Interviewer: The target is a BON domain-containing protein from Pirellulales: MNPSMERTGTISSNRVAEAARARLRNHPHPPIQEISCECDTEGRLVLRGRLPSYYLKQLAQTAVARLPGVEQVLNETEVVRRTV

The starting nanobody, numbered sequentially along its chain, is: QVQLQESGGGLVQAGGSLRLSCAASGTGGNYLWSGWYRQAPGKERELVASIDNGGEPEYADSVKGRFTISRDNAKNTVYLQMNSLKPEDTAVYYCAVLAPLRGRKGTSKRYWGQGTQVTVSS

Structure prediction before any mutation:
Amino acid sequence: MNPSMERTGTISSNRVAEAARARLRNHPHPPIQEISCECDTEGRLVLRGRLPSYYLKQLAQTAVARLPGVEQVLNETEVVRRTV
Amino acid sequence: QVQLQESGGGLVQAGGSLRLSCAASGTGGNYLWSGWYRQAPGKERELVASIDNGGEPEYADSVKGRFTISRDNAKNTVYLQMNSLKPEDTAVYYCAVLAPLRGRKGTSKRYWGQGTQVTVSS
């Protein structure tokens, strides 16, 4: 049984997801560093996590979209505003 | 839905200049991000320059000070001014944009142009 051999497309997706995670981890805005990403079954790079503003939600998306292997992004991050 | 047309490539001697253009059509004009990539034979495609919605540019270290990205919103066009060209700049240059995909909530898609050849001879 060679399930790993059928991961050739998954291996490419994992490499892109690892590069995207590195971009997020190294992002200058700390909340973006906590955002996770992975490829879904449709080949989209899916972002998840919590962010304090819509501005940061947009920044997280553009940070990963700059990678040449990222063709589609699903942004599932939640904007959670702090109460005073 | 989005169509990108690059132009401005060609053959130039080292030290010369070229200006690439990328005209976008077929959308509501709502691009989140635009960029130029290049790919030399046998190498991976690399980001050369990008510009976001706010007009903030970003450049690869290898082109800083020589290349300038800009955007003309009235023409829906992104430019790459390439000065002081070197033989190692030889590649196919691709325009790309990121735009929301209608009908797929929360999803954005990258669209690519067909590419334009830049050849820098010594």

Designer: All the structures and outcomes here are computed predictions about the binding interface, not measurements.

Interviewer: What happens with Ser108 to Gln, in the binder's CDR3?

Designer: It is predicted to be very harmful. In the parent, the best design so far, Ser108 hydrogen-bonds to target Gln61 and pairs its backbone with target Val73. Glutamine can also form hydrogen bonds, but the variant has no reliable binding pose, so its contacts offer no explanation. Serine stays.

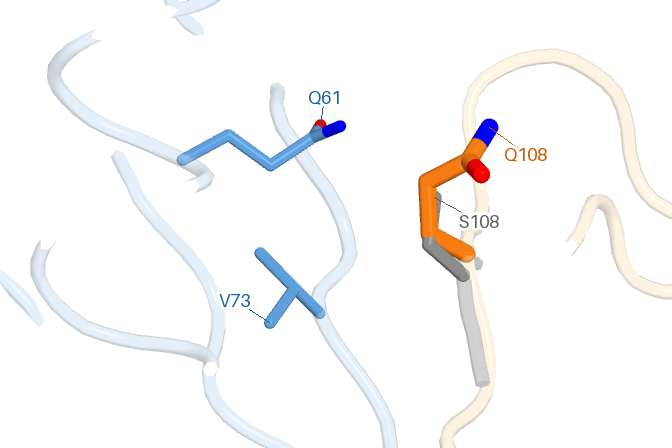
Ser108 to Gln near target Gln61 and Val73, with the old side chain gray, the new one orange and target residues blue. In every panel, a dashed line is a polar contact in that particular model; the text counts only contacts that most of the models share.

Interviewer: And Arg104 to Ser, in the same loop?

Designer: That is predicted to be harmless, with no gain, so the parent stands. Arg104 forms a salt bridge with target Glu42 but also sits near the like charge of target Arg44. Serine makes no lasting contact. Losing an attraction and a repulsion together may roughly cancel out.

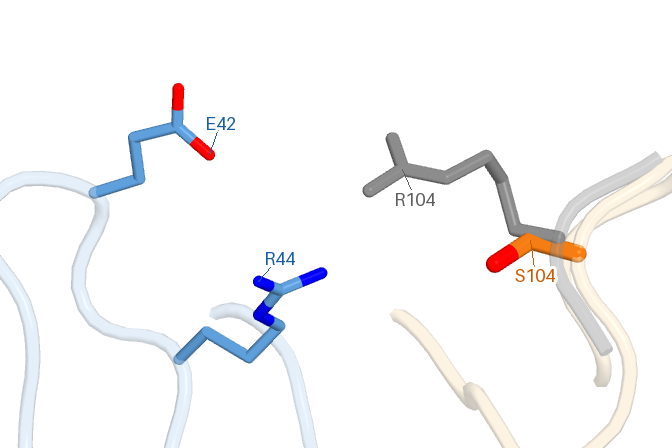
Arg104 to Ser, with target Glu42 and Arg44.

Interviewer: What about another CDR3 arginine, Arg110 to Gln?

Designer: The prediction is harmful, and Arg110 stays. It hydrogen-bonds to the backbone of target Ala65 and Leu67, rests against Arg66 and Glu71, and pairs its own backbone with Glu71. With glutamine, the pose becomes uncertain. Arginine's reach and spread of hydrogen-bond donors probably suit the backbone carbonyls where this target helix ends.

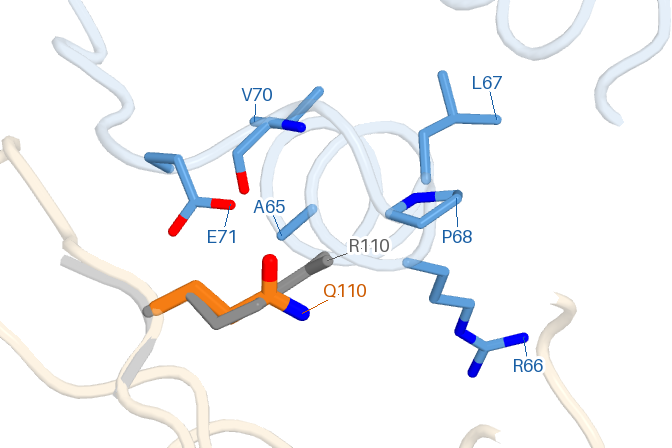
Arg110 to Gln, with the variant laid onto the parent's pose, beside target Ala65, Arg66, Leu67 and Glu71.

Interviewer: Next door, what does Lys109 to Arg do?

Designer: It comes out neutral in the prediction and isn't kept. Either side chain lies against target Gln72, as suits a swap between long, positive residues. Binder Leu32 gains contact with target Gln58, without an overall benefit.

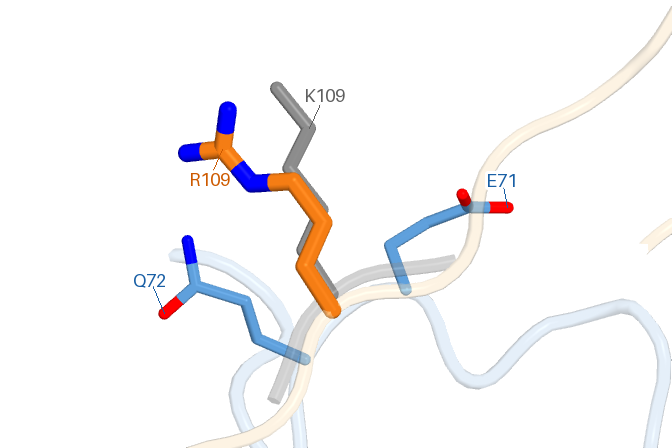
Lys109 to Arg, with target Glu71 and Gln72.

Interviewer: How does Lys105 to His fare, also in CDR3?

Designer: It is predicted to be harmful, so lysine remains. Lys105 only grazes target Leu74, while histidine brushes target Lys57. Binder Arg104 also ceases to crowd target Arg44, which ought to help if anything. These contacts don't explain the loss.

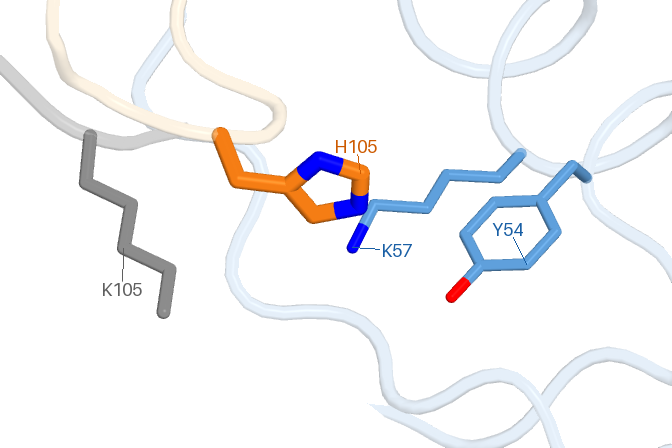
Lys105 to His, with the old binder laid onto the new pose, near target Tyr54 and Lys57.

Interviewer: Over in CDR2, what about Glu58 to Leu?

Designer: A very harmful change, by the prediction, and it is dropped. Binder Glu58 lies against target Arg66 and forms a salt bridge with it. The leucine variant cannot be placed with confidence. Leucine offers a greasy surface but no negative charge, which suggests that the charge pairing helps anchor the binder.

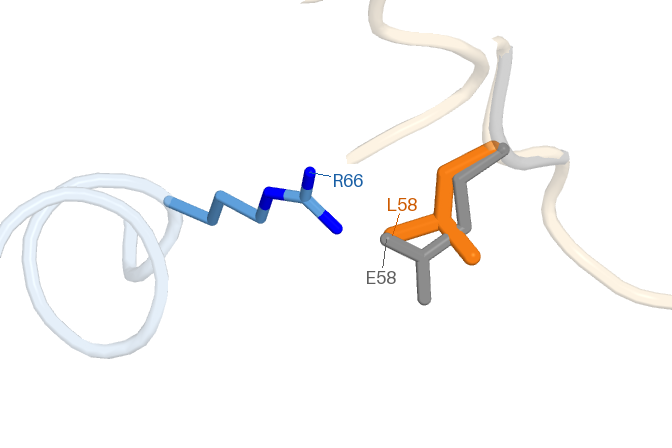
Glu58 to Leu, with the variant laid onto the parent's pose, beside target Arg66.

Interviewer: Back in CDR3, what follows from Gly106 to Phe?

Designer: That is predicted to be harmful, and glycine stays. Both residues make a backbone hydrogen bond with target Asn75. The ring adds contact with target Tyr54 and Lys57, and binder Arg104 no longer sits close to target Arg44. All that looks favorable, so the cause is unclear. Extra contact need not mean a better design.

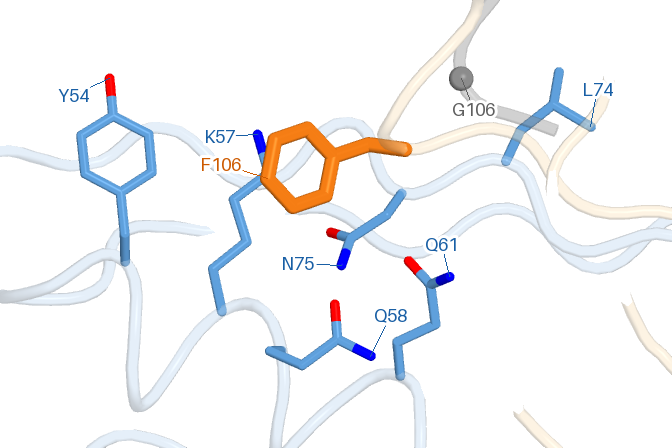
Gly106 to Phe, with target residues including Tyr54, Lys57 and Asn75.

Interviewer: Suppose the mutation is Ser108 to Lys?

Designer: The predicted effect is neutral, leaving the parent in place. Lysine keeps the backbone bond to target Val73 but gives up serine's bond to target Gln61, and binder Gly106 loses its backbone bond to target Asn75. Those lost bonds appear dispensable in this variant.

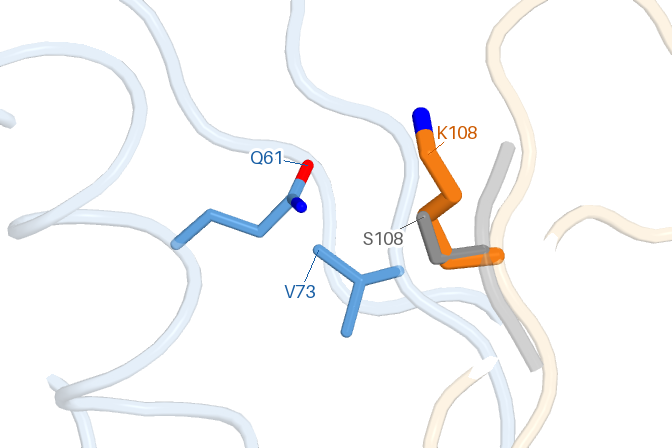
Ser108 to Lys, with target Gln61 and Val73.

Interviewer: And the shorter Ser108 to Asn?

Designer: This one is predicted to be harmful and is set aside. Serine's bonds to target Gln61 and Val73 give way to an uncertain pose. Being small and polar is evidently not enough to stand in for serine.

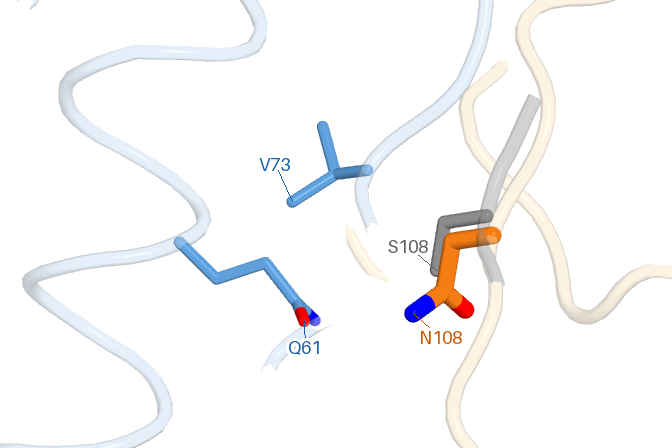
Ser108 to Asn, with target Gln61 and Val73.

Interviewer: What about an aromatic ring there, Ser108 to Tyr?

Designer: Harmless, according to the prediction, though no better, so it isn't adopted. The backbone bond to target Val73 survives, while the bond to Gln61 goes. Binder Leu32 now meets target Ala65 and Val73, and binder Trp33 meets Ala65, but binder Arg110 loses its bonds to the backbone of Ala65 and Leu67. The gains may offset the losses.

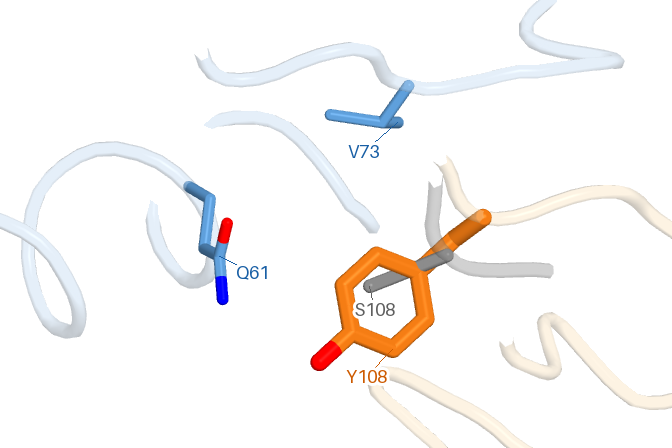
Ser108 to Tyr, with target Gln61 and Val73.

Interviewer: In CDR2, how does Ser50 to Ala do?

Designer: It is predicted to make no real difference, and serine is retained. Both residues make only glancing contact with target Arg66, so the hydroxyl seems to contribute little in this parent.

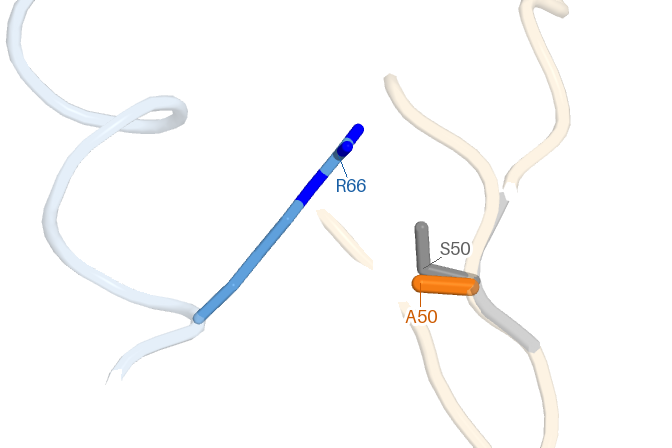
Ser50 to Ala, with target Arg66.

Interviewer: What comes of Arg110 to Asn?

Designer: The mutation is predicted to be harmful, so arginine stays. As with glutamine, no dependable pose emerges to replace arginine's hold on target Ala65, Leu67 and Glu71. Both amides are shorter and uncharged, which supports the idea that this site needs arginine's reach, its charge or both.

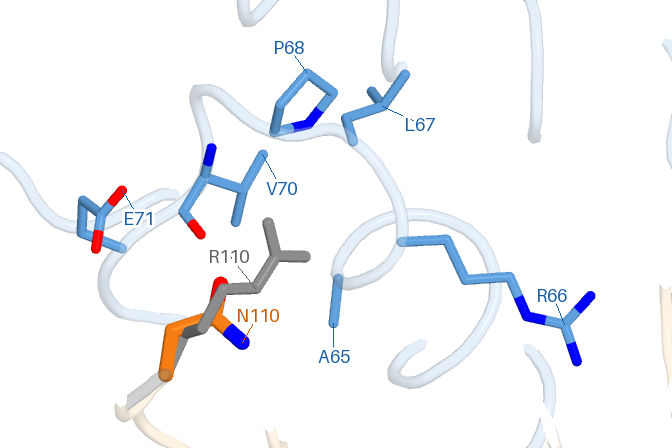
Arg110 to Asn, with the variant laid onto the parent's pose, beside target Ala65, Arg66, Leu67 and Glu71.

Interviewer: And Ser108 to Leu?

Designer: It is predicted to be very harmful and is discarded. Where serine bonds to target Gln61 and Val73, leucine leaves the pose unresolved. Neither size nor polarity sorts this position, since lysine and tyrosine are tolerated while glutamine, asparagine and leucine are not. The tolerated variants both keep the backbone pairing with Val73, but why they manage it is unclear.

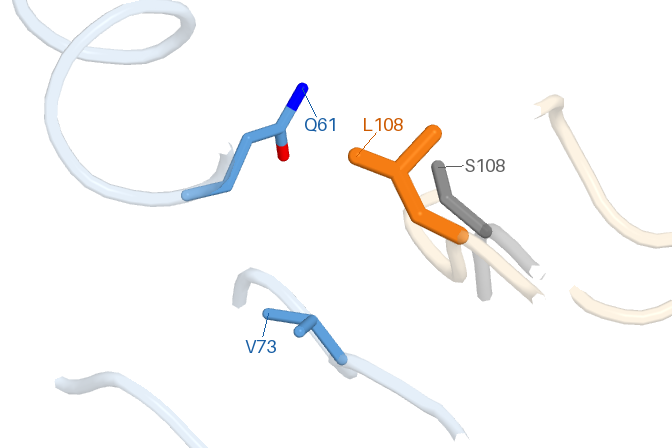
Ser108 to Leu, with target Gln61 and Val73.

Interviewer: One residue earlier, what does Thr107 to Pro do?

Designer: The prediction has it as harmful, so the parent is unchanged. Thr107 hydrogen-bonds to target Arg44, and the proline variant has no trustworthy pose. Its neighbors, binder Gly106 and Ser108, pair their backbones with a target strand. Proline's ring restricts the backbone and may distort that stretch.

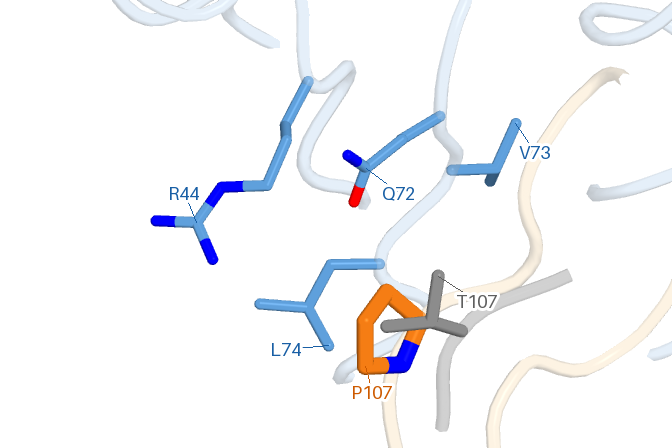
Thr107 to Pro, with target Arg44, Gln72, Val73 and Leu74.

Interviewer: And Thr107 to Leu?

Designer: This is predicted to be helpful, and it becomes the new parent. Leucine trades the hydrogen bond to target Arg44 for contact with target Leu74. Binder Arg104 also settles against Leu74 and gains a salt bridge with target Glu76. Binder Leu98 meets target Gln61, while binder Ser108 loses its bond to that residue. A hydrophobic partner for Leu74 seems worth more than the Arg44 bond, which also suggests that proline's trouble is its shape.

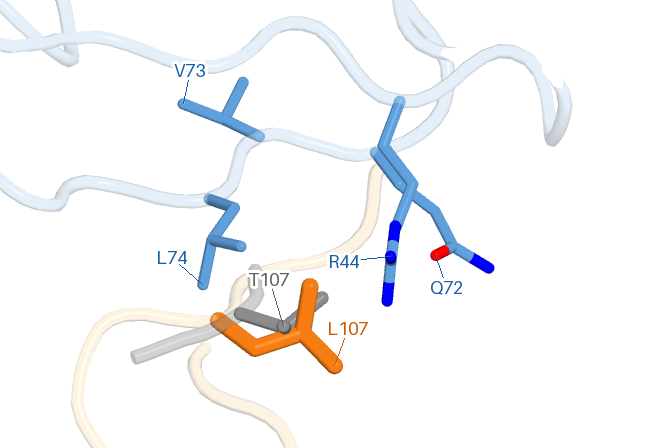
Thr107 to Leu, with target Arg44, Gln72, Val73 and Leu74.

Interviewer: On that parent, what about Glu56 to Asp in CDR2?

Designer: It is predicted to be harmless but brings no benefit, so only Leu107 carries forward. Glu56 just skims target Arg66, and the shorter aspartate makes no consistent contact. There seems to be little to lose.

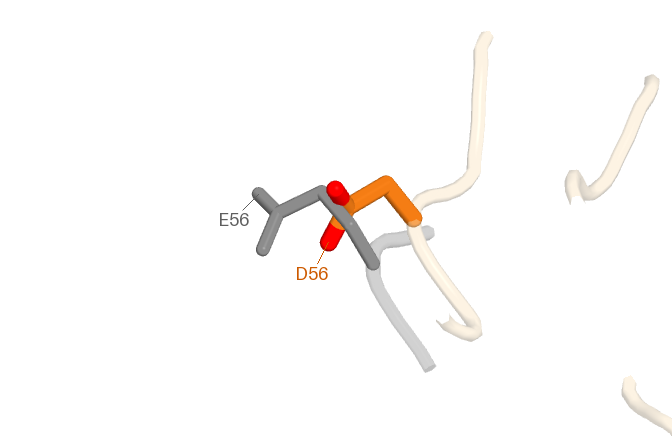
Glu56 to Asp, with no target residue close enough to be drawn.

Interviewer: In CDR1, what happens with Trp33 to Leu?

Designer: That is predicted to be very helpful, and it joins Leu107 in the new parent. Tryptophan lies against target Thr62 and Arg66 on the helix. Leucine keeps those contacts and adds Ala65. More of the binder now engages Arg66: framework Tyr37 leans against it, Ser50's backbone hydrogen-bonds to it, and Asp52 forms a salt bridge with it. Binder Leu98 loses its contact with target Gln61. The smaller hydrophobic side chain plausibly fits the helix better and lets these neighbors close around Arg66.

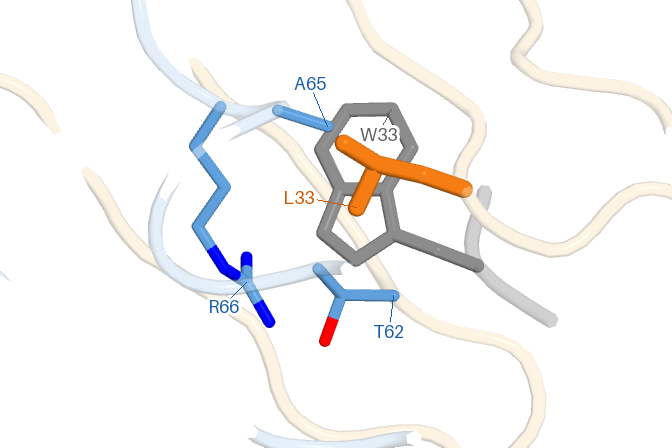
Trp33 to Leu, with target Thr62, Ala65 and Arg66.

Interviewer: With both leucines in place, how does Gly106 to Asn fare?

Designer: The prediction is neutral, so the parent keeps glycine. Asparagine preserves the backbone pairing with target Asn75, nestles against that residue and adds a hydrogen bond to its backbone. Binder Ser108 regains its bond to target Gln61, while binder Asn53 loses one to target Gln58. So position 106 can accept a side chain, although the added contacts bring no net gain.

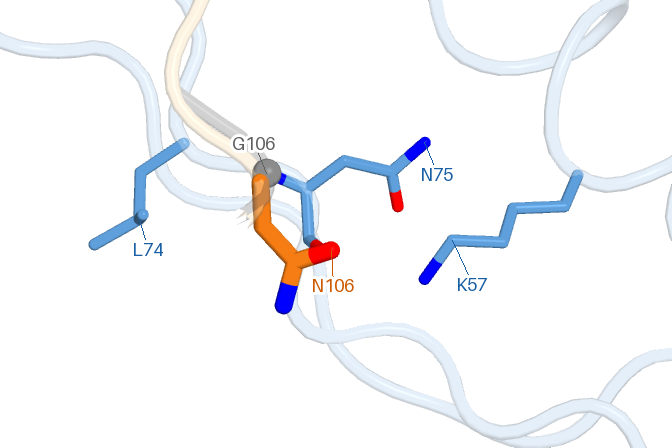
Gly106 to Asn, with target Lys57, Leu74 and Asn75.

Interviewer: What does Glu56 to Asp do in this parent?

Designer: Again it is predicted to be harmless, and it isn't kept. Binder residue 56 now hydrogen-bonds to target Arg66 through its backbone, which glutamate and aspartate do equally. That probably explains why side-chain length matters so little.

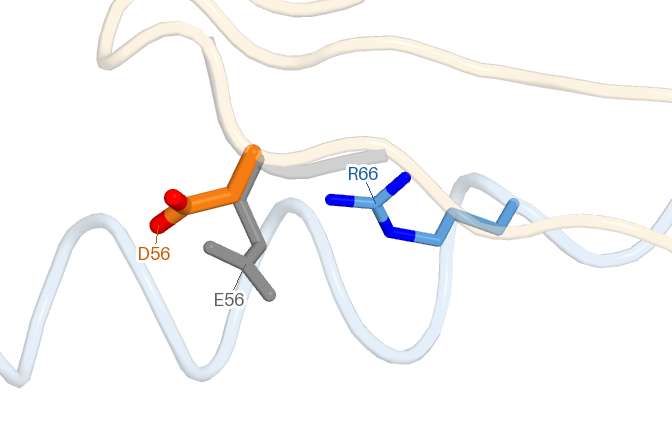
Glu56 to Asp, with target Arg66.

Interviewer: Which design is best overall?

Designer: The one carrying Thr107 to Leu and Trp33 to Leu. It is predicted to be far better than the start, with a confidently modelled interface, though whether it really binds is unknown. Its sequence is: QVQLQESGGGLVQAGGSLRLSCAASGTGGNYLLSGWYRQAPGKERELVASIDNGGEPEYADSVKGRFTISRDNAKNTVYLQMNSLKPEDTAVYYCAVLAPLRGRKGLSKRYWGQGTQVTVSS

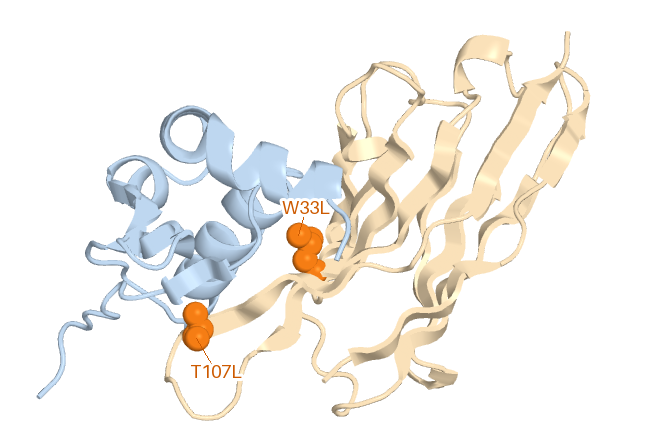
The whole final complex, with the target pale blue, the binder pale orange and the side chains that differ from the start as orange spheres.

Interviewer: So what does this target want from a binder?

Designer: The predictions favor a grip on both the helix bearing target Arg66 and the nearby strand. At the helix, they favor a medium-sized hydrophobic side chain, binder Leu33, against target Thr62, Ala65 and Arg66, with binder Leu98 also covering Ala65. Around Arg66 they favor acids and hydrogen-bond partners. Binder Asp52 and Glu58 form salt bridges with it, Glu58 also reaches target Arg23, and binder Tyr37, Ser50 and Glu56 add hydrogen bonds.

Along the strand and the loop before it, they favor backbone pairing from binder positions 106, 108 and 110 to target Asn75, Val73 and Glu71, with leucine at 107 against target Leu74. Position 110 does best as arginine, reaching the backbone of target Ala65, Leu67 and Val70, while framework Trp112 bonds to Glu71. Binder positions 50, 56, 104 and 109 tolerate the swaps tried, in the parents where they are made.

The binder changes to avoid, on these predictions, are leucine for the acid at 58, amides at 110, proline at 107, phenylalanine at 106, histidine at 105, and glutamine, asparagine or leucine at 108. At 33, tryptophan's bulk is less favored than leucine.